The target is the Ig-like C2-type domain of human Contactin-1.

Target sequence: PIFEEQPINTIYPEESLEGKVSLNCRARASPFPVYKWRMNNGDVDLTSDRYSMVGGNLVINNPDKQKDAGIYYCLASNNYGMVRSTEATLS

Starting binder sequence: SNANGNGQNSREDMLEFAADLVAEGIRTGNFDKANQWFGNWPDAELEALAREAVAYARRADRPFSEEEARRVIEWLQRLAEEARRRQ

Predicted complex (target, then binder):
């Protein structure tokens, strides 16, 4: 896979935060890649209602600075390879 | 890791990725990502690669529980059945 979009450093405003924060990741590959997100060298827990994925994008519902602030990266892989994105800080 | 000839490490990286998907399936009961990843492989290689990924996932210090072992067996059986359908 080859990245077409990688996550960027993101700051969410505490005063007005009512929605979602998206960390974006998209890789071009044939076959389409499987995406995985990691935070602070651990797996992002997608069983939580607060996290979801849309394609390669990680969407955090009702972000909490203490729980969700950290260093994120995505991995994209198919049967031809795996690529690891740059790290992005959410603060 | 890249086109400049570190293919052995790149294969190990892919197996580690695949093993993480398998581990997620074992923990959650949802193998959708693992199924997508393995579904891209040729049928002739699929079962051997899936068993290798399971072995890689087991390299943690904690063996599978009985429930986790059942999930692995069921998943492997479904994967083999799907491969037969694609022949």
């Amino acid at each position: 896979p080859i990245f077409e979009e990688q996550p960027i450093n993101t700051i969410y405003p505490e005063e007005s935060l009512e929605g979602k924060v998206s960390l974006n990741c998209r890789a071009r590959a044939s076959p389409f890649p499987v995406y995985k997100w990691r935070m602070n060298n651990g797996d992002v827990d997608l069983t939580s209602d607060r996290y979801s994925m849309v394609g390669g994008n990680l969407v955090i519902n009702n972000p909490d600075k203490q729980k969700d602030a950290g260093i994120y990266y995505c991995l994209a892989s198919n049967n031809y390879g795996m690529v690891r994105s740059t790290e992005a800080t959410l603060s | 890791s890249n086109a400049n000839g570190n293919g052995q490490n790149s294969r190990e990286d892919m197996l580690e990725f695949a093993a993480d998907l398998v581990a997620e399936g074992i923990r959650t009961g949802n193998f959708d990502k693992a199924n997508q990843w393995f579904g891209n492989w040729p049928d002739a290689e699929l079962e051997a690669l899936a068993r290798e990924a399971v072995a890689y996932a087991r390299r943690a210090d904690r063996p599978f529980s009985e429930e986790e072992a059942r999930r692995v067996i069921e998943w492997l059986q479904r994967l083999a059945e799907e491969a037969r359908r694609r022949q």

All structures and binding effects described here were computed, not measured.

The first design made Trp41Phe, at a binder loop residue that rested against target Asn79. The predicted verdict on binding was steady, so the starting sequence remained the baseline. Phe41 kept that contact, suggesting that a smaller ring was enough to cover Asn79.

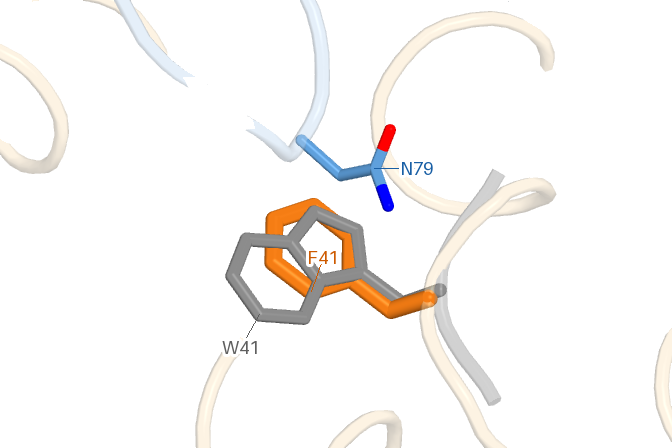
Trp41Phe beside target Asn79, with the old side chain gray, the new one orange and the target's residues blue. The close-ups each come from a single predicted structure, whose polar contacts are dashed; only those that persist from model to model count as bonds in the text.

Asp13Phe/Lys33Trp/Gln36Ile replaced a first-helix residue touching target Met82 and two second-helix residues touching target Val34. The result was predicted to bind far more poorly than the baseline. No reliable pose emerged to explain why, although hydrophobic side chains might have seemed suited to such neighbours.

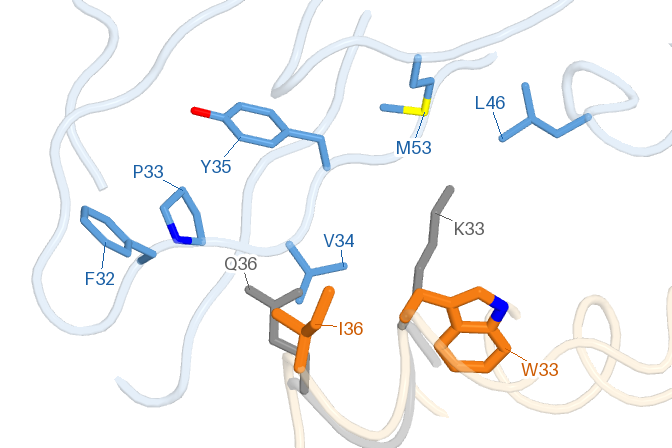
Lys33Trp/Gln36Ile overlaid on the baseline pose, near target Pro33, Val34 and Tyr35.

Met14Trp/Leu21Val altered first-helix residues that lay against target Gly81 and Val34, respectively. With these changes made, binding was expected to be far poorer. The binder could not be placed with confidence. Tryptophan may have crowded the backbone at Gly81, or the shorter valine may have fallen short of Val34.

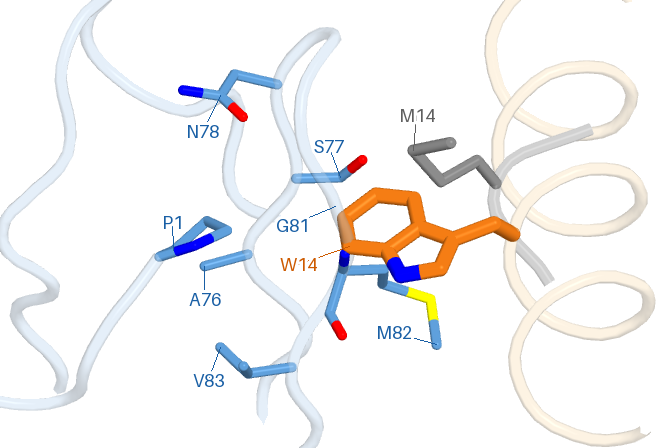
Met14Trp overlaid on the baseline pose, near target Ser77, Gly81 and Met82.

Through Asp13Asn/Met14Phe/Gln36Lys, the binder was modified where it met target Met82, Gly81 and Val34, and its predicted affinity fell sharply. The pose was uncertain. A rigid ring had again replaced the binder's flexible Met14, hinting at limited room, though the other changes could have been responsible.

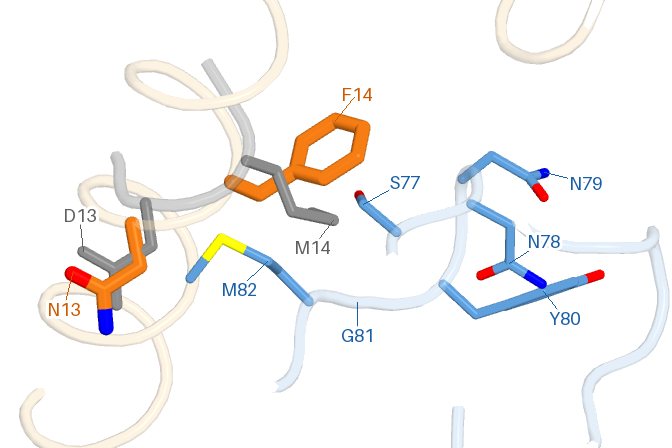
Asp13Asn/Met14Phe overlaid on the baseline pose, near target Asn79, Gly81 and Met82.

Arg27Asn/Asn40Leu changed an arginine that grazed target Asp45 and Thr47, and an asparagine that touched target Pro31 and Asn79. Predicted binding held steady, and neither change was kept. Asn27 made no lasting contact, while Leu40 retained the old neighbours and added target Asn78. Its hydrogen bond to Asn79 used the binder's backbone, which probably helped it survive the swap.

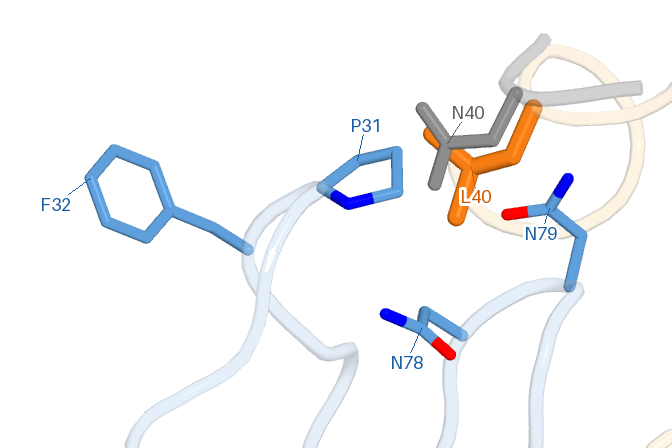
Asn40Leu among target Pro31, Phe32, Asn78 and Asn79.

Asp13Val/Phe17Leu/Arg27Asn revisited the contacts with target Met82, Asp45 and Thr47, and replaced a first-helix ring spanning target Val34, Lys36, Leu75, Ser77 and Met82. This was modelled as a much poorer binder than the baseline, with no dependable pose. Leucine may have covered that largely hydrophobic patch less well than a flat ring, but its effect was not isolated.

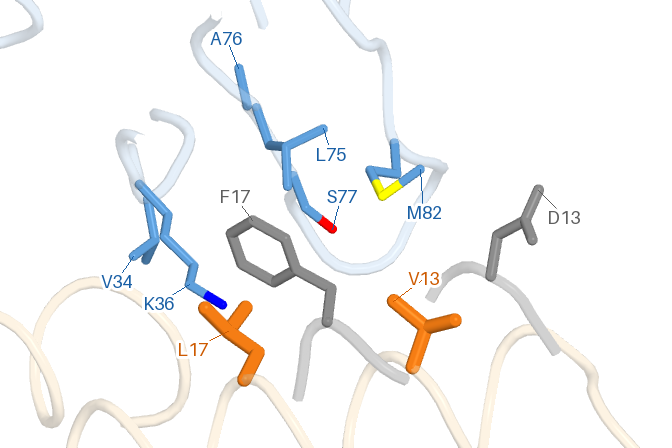
Asp13Val/Phe17Leu overlaid on the baseline pose, near target Val34, Leu75 and Met82.

Phe17Trp/Lys33Met/Asn40Lys changed that same ring, along with the residues beside target Val34 and target Pro31 and Asn79. With all three in place, binding was expected to be comparable, and the baseline stood. In a shifted pose, Trp17 additionally reached target Tyr35 and Ala76, Met33 stayed on Val34, and Lys40 had no stable contact. Gains at one site may have offset losses at another.

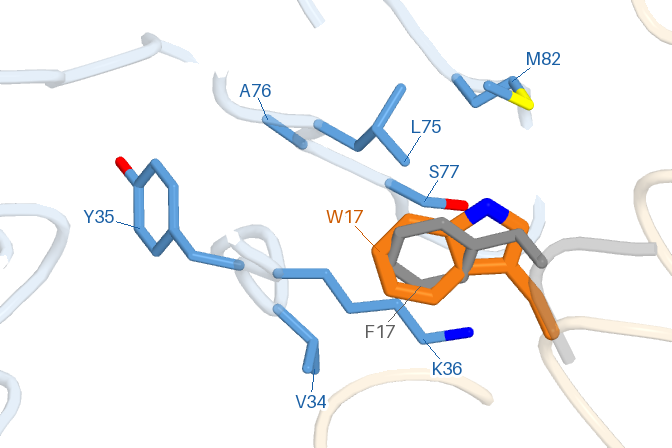
Phe17Trp with target Val34, Tyr35, Leu75, Ala76 and Met82.

Asp13Phe/Leu21Phe/Lys33Glu modified one residue facing target Met82 and two facing target Val34, and computed affinity dropped steeply. Without a trustworthy pose, the cause was unclear. Either new ring could have been too bulky, and the charge reversal could also have mattered.

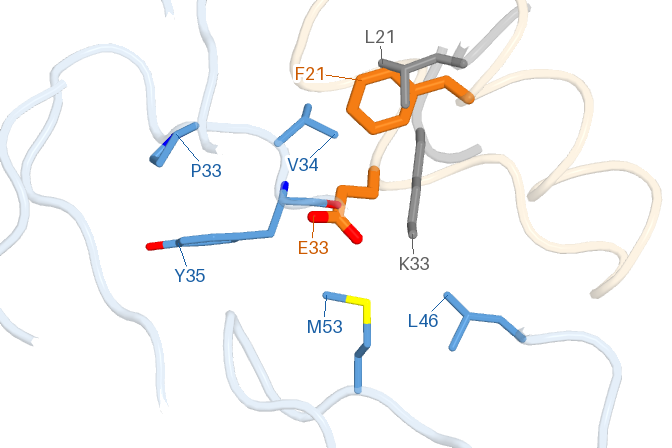
Leu21Phe/Lys33Glu overlaid on the baseline pose, near target Val34, Tyr35 and Leu46.

Gln36Tyr/Trp37His changed adjacent second-helix residues touching target Val34, of which the tryptophan also lay against target Ser77 and hydrogen-bonded to it. The predicted verdict was much worse binding, with no settled pose. Histidine can form hydrogen bonds, but may have been too small to span this site. An effect of Tyr36 could not be excluded.

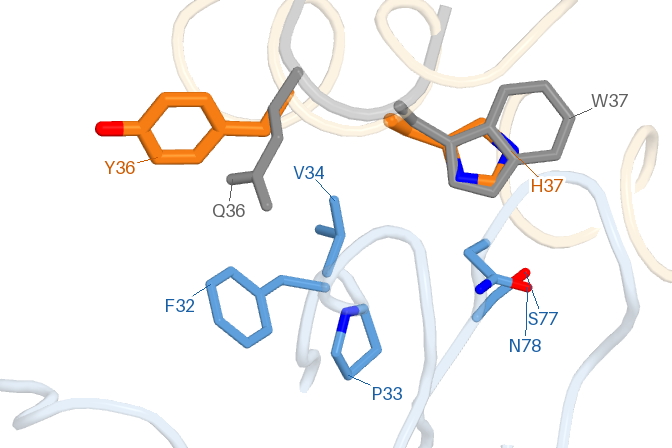
Gln36Tyr/Trp37His overlaid on the baseline pose, near target Phe32, Val34 and Ser77.

Trp37Leu changed only the tryptophan bridging target Val34 and Ser77. It was predicted to make a far poorer binder than the baseline, and gave no reliable pose. Here the loss belonged to one position, which seemed to need a broad ring, a hydrogen bond to Ser77, or both. Leucine's side chain offers neither.

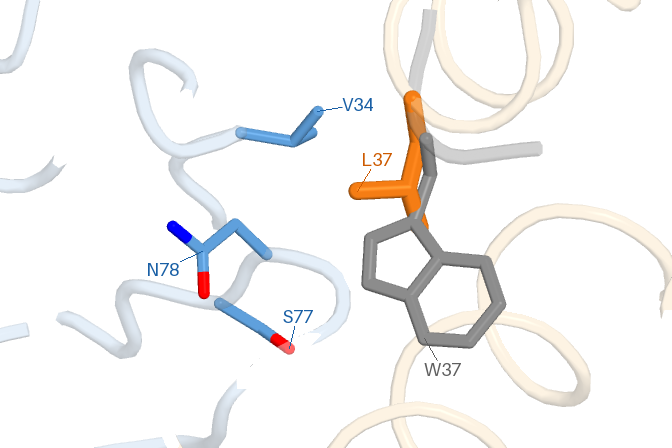
Trp37Leu overlaid on the baseline pose, near target Val34, Ser77 and Asn78.

Asn9Leu/Trp37Tyr/Asn40Gln changed a loop residue with no stable contact, that bridging tryptophan, and the asparagine beside target Pro31 and Asn79. With these changes, binding was expected to be better, and all three entered the baseline.

Leu9 lay against target Met82 and hydrogen-bonded to it backbone to backbone, while binder Asp13 lost its contact there. Tyr37 preserved the tryptophan's contacts, including the hydrogen bond to Ser77, and added target Asn78. The longer Gln40 also reached Asn78 and hydrogen-bonded to the target backbone at Phe32 and Asn79. Any of these could have helped, so the credit went to the combination.

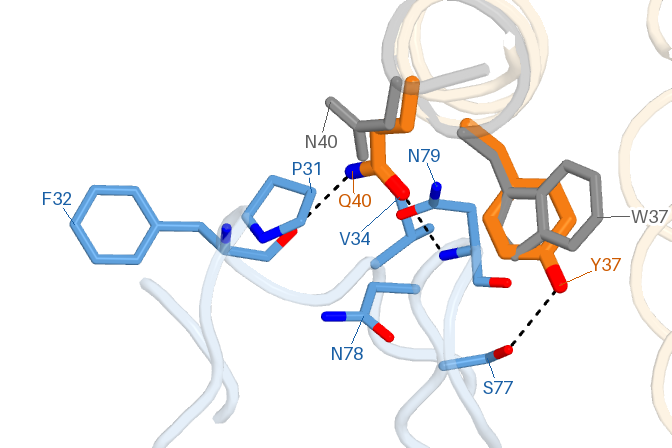
Trp37Tyr/Asn40Gln with target Phe32, Val34, Ser77, Asn78 and Asn79.

Through Gln8Tyr, the binder's N-terminal strand was modified where it brushed target Pro1, Gly81, Met82 and Val83, and predicted affinity fell far below the new baseline. No convincing pose remained. Perhaps the ring kept the strand from lying alongside the target, so light contact did not necessarily mean spare room.

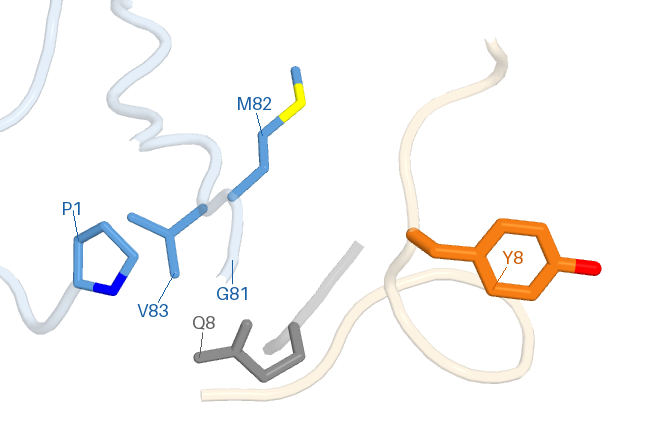
Gln8Tyr overlaid on the baseline pose, near target Pro1, Gly81, Met82 and Val83.

Gly5Asn/Phe17Tyr/Gln36Lys changed a loop glycine skimming target Phe3, Gln6 and Val83 through Thr86, the ring on the patch around target Leu75, and the glutamine beside target Val34. Computed binding worsened greatly. The pose was too uncertain to show which change mattered.

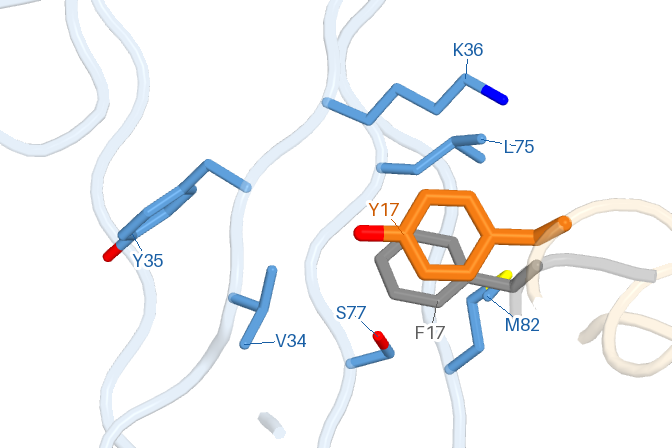
Phe17Tyr near target Val34, Lys36, Leu75 and Met82.

Phe17Tyr was then made alone, at the ring covering target Val34, Lys36, Leu75, Ser77 and Met82. It too was predicted to bind far more poorly than the baseline, with no dependable pose, so this change could account for the preceding loss. Since the larger tryptophan had been tolerated alongside other changes, size alone seemed an unlikely cause. More plausibly, tyrosine buried a hydroxyl without a hydrogen-bond partner.

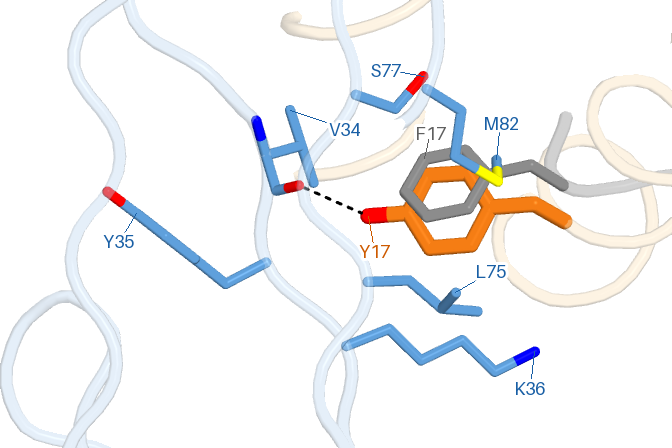
Phe17Tyr with target Val34, Tyr35, Leu75 and Ser77.

Gly7Glu added a side chain to a strand position that only grazed target Met82 and Val83. With this change, binding was expected to be better, and Glu7 joined the baseline. It lay against target Arg84, forming a salt bridge and backbone-to-backbone hydrogen bonding. Binder Asn6 also paired with that backbone and touched target Ile2, and binder Asn2 bonded to the backbone of target Ser85. The complementary charge probably helped align the whole N-terminal segment with the target's strand.

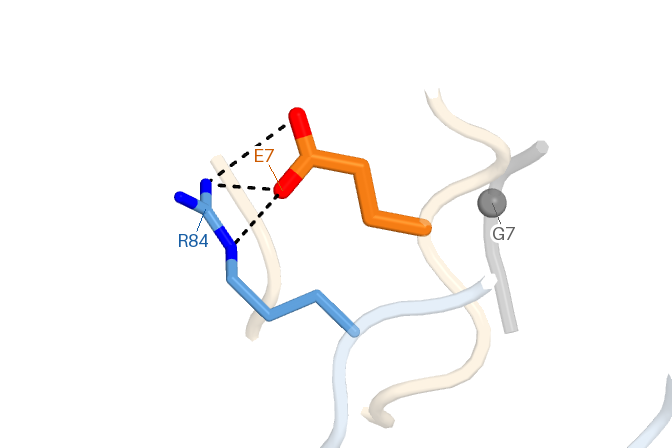
Gly7Glu beside target Arg84.

Glu7Gly/Tyr37Trp restored two starting residues, one at target Arg84 and the other at target Val34, Ser77 and Asn78, and modelled affinity fell. Trp37 made the same contacts as tyrosine, whereas Gly7 gave up Arg84 and binder Asn2 lost its hydrogen bonds to the target. Given the preceding design, removal of the glutamate was the likelier cause.

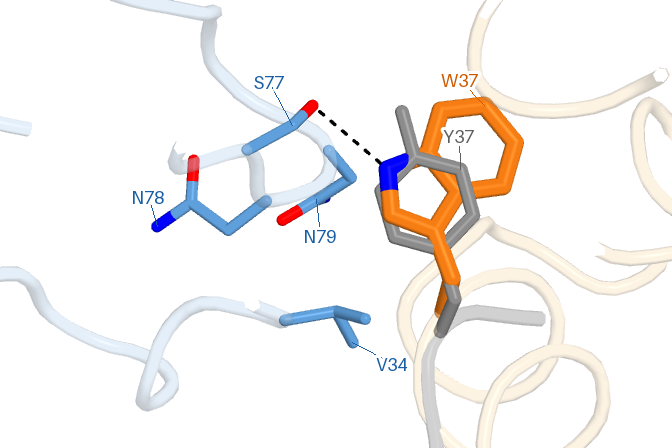
Tyr37Trp among target Val34, Ser77, Asn78 and Asn79.

Lys33Ser shortened a second-helix side chain resting on target Val34. The predicted verdict was steady binding, and the baseline kept its lysine. Serine only brushed Val34, suggesting that the longer side chain had contributed little.

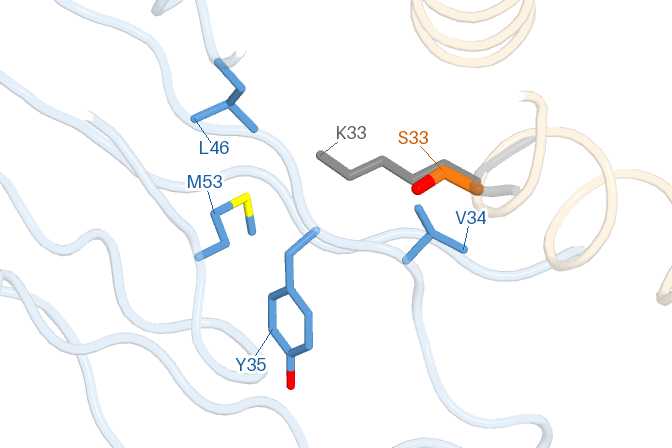
Lys33Ser near target Val34, Tyr35, Leu46 and Met53.

Glu7Gly/Leu9Asp replaced the residues holding target Arg84 and Met82 through both backbone and side chain. The design was predicted to bind far more poorly than the baseline. Neither new residue kept a stable contact, and binder Asn2 and Asn4 lost their hydrogen bonds to the target. Losing the salt bridge while offering a charge to hydrophobic Met82 probably released the N-terminal segment.

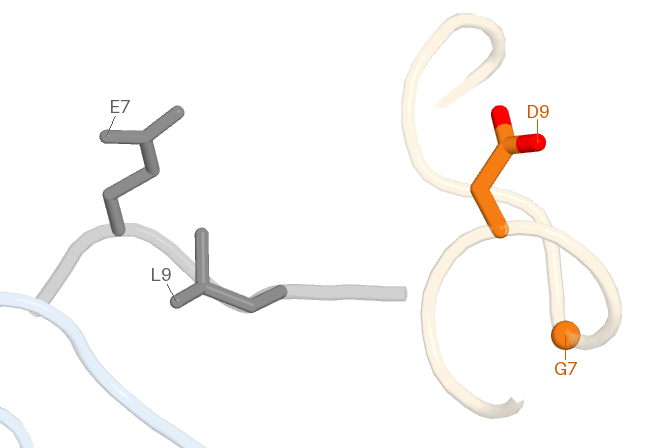
Glu7Gly/Leu9Asp, with the baseline binder overlaid on the new pose.

Lys33Ser/Phe64Arg changed the lysine on target Val34 together with a loop residue that had no lasting target contact. With both made, binding was expected to be better, and both were carried forward. Ser33 only skimmed Val34 and Arg64 made no stable contact, although binder Glu24 gained a salt bridge to target Lys36. Because Lys33Ser alone had been neutral, the gain seemed to require Phe64Arg, by itself or with the serine. The changed residues' own contacts did not explain it.

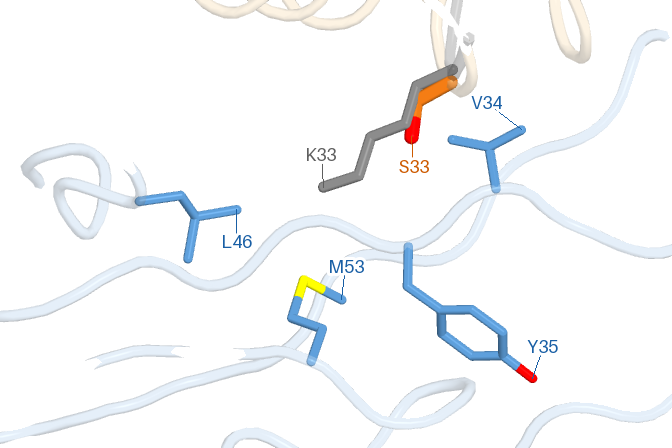
Lys33Ser with target Val34, Tyr35, Leu46 and Met53.

The Lys33Ser/Phe64Arg design was the best overall, and was predicted to bind far better than the start, with a confidently modelled interface. In all, it carried Gly7Glu/Asn9Leu/Lys33Ser/Trp37Tyr/Asn40Gln/Phe64Arg.

Final binder sequence: SNANGNEQLSREDMLEFAADLVAEGIRTGNFDSANQYFGQWPDAELEALAREAVAYARRADRPRSEEEARRVIEWLQRLAEEARRRQ

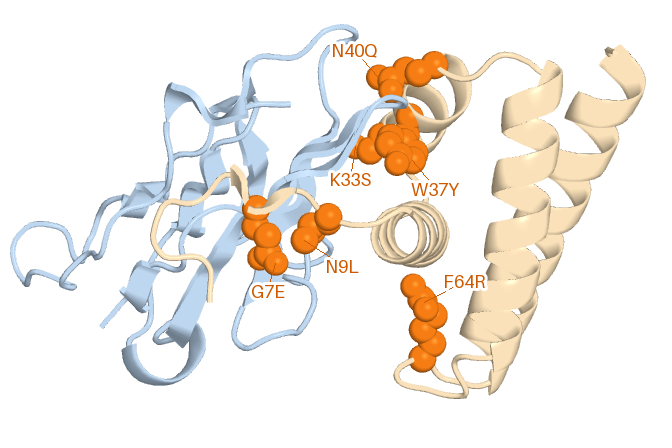
The final complex, with the target pale blue, the binder pale orange and the side chains that differ from the start as orange spheres.

For this target, the predictions favored a binder that laid aromatic rings across the strands and ran its N-terminal segment alongside target Met82 and Arg84. That segment did best with an acidic Glu7 facing Arg84 and a hydrophobic Leu9 against Met82, both also pairing through the backbone. On the helices, binder position 17 called for phenylalanine, or possibly tryptophan, over target Val34, Leu75 and Met82. Position 37 called for tyrosine or tryptophan, large rings able to hydrogen-bond to target Ser77. Binder Gln40 suited the target backbone at Phe32 and Asn79, although that position was more forgiving, as were 33 and 41.

The predictions argued against tyrosine at binder positions 8 and 17, leucine at 37, and removing Glu7. Less certainly, since these came only in combinations, they also disfavored aspartate at 9, rings in place of Met14, leucine at 17, histidine at 37, and replacing Asp13 or Leu21.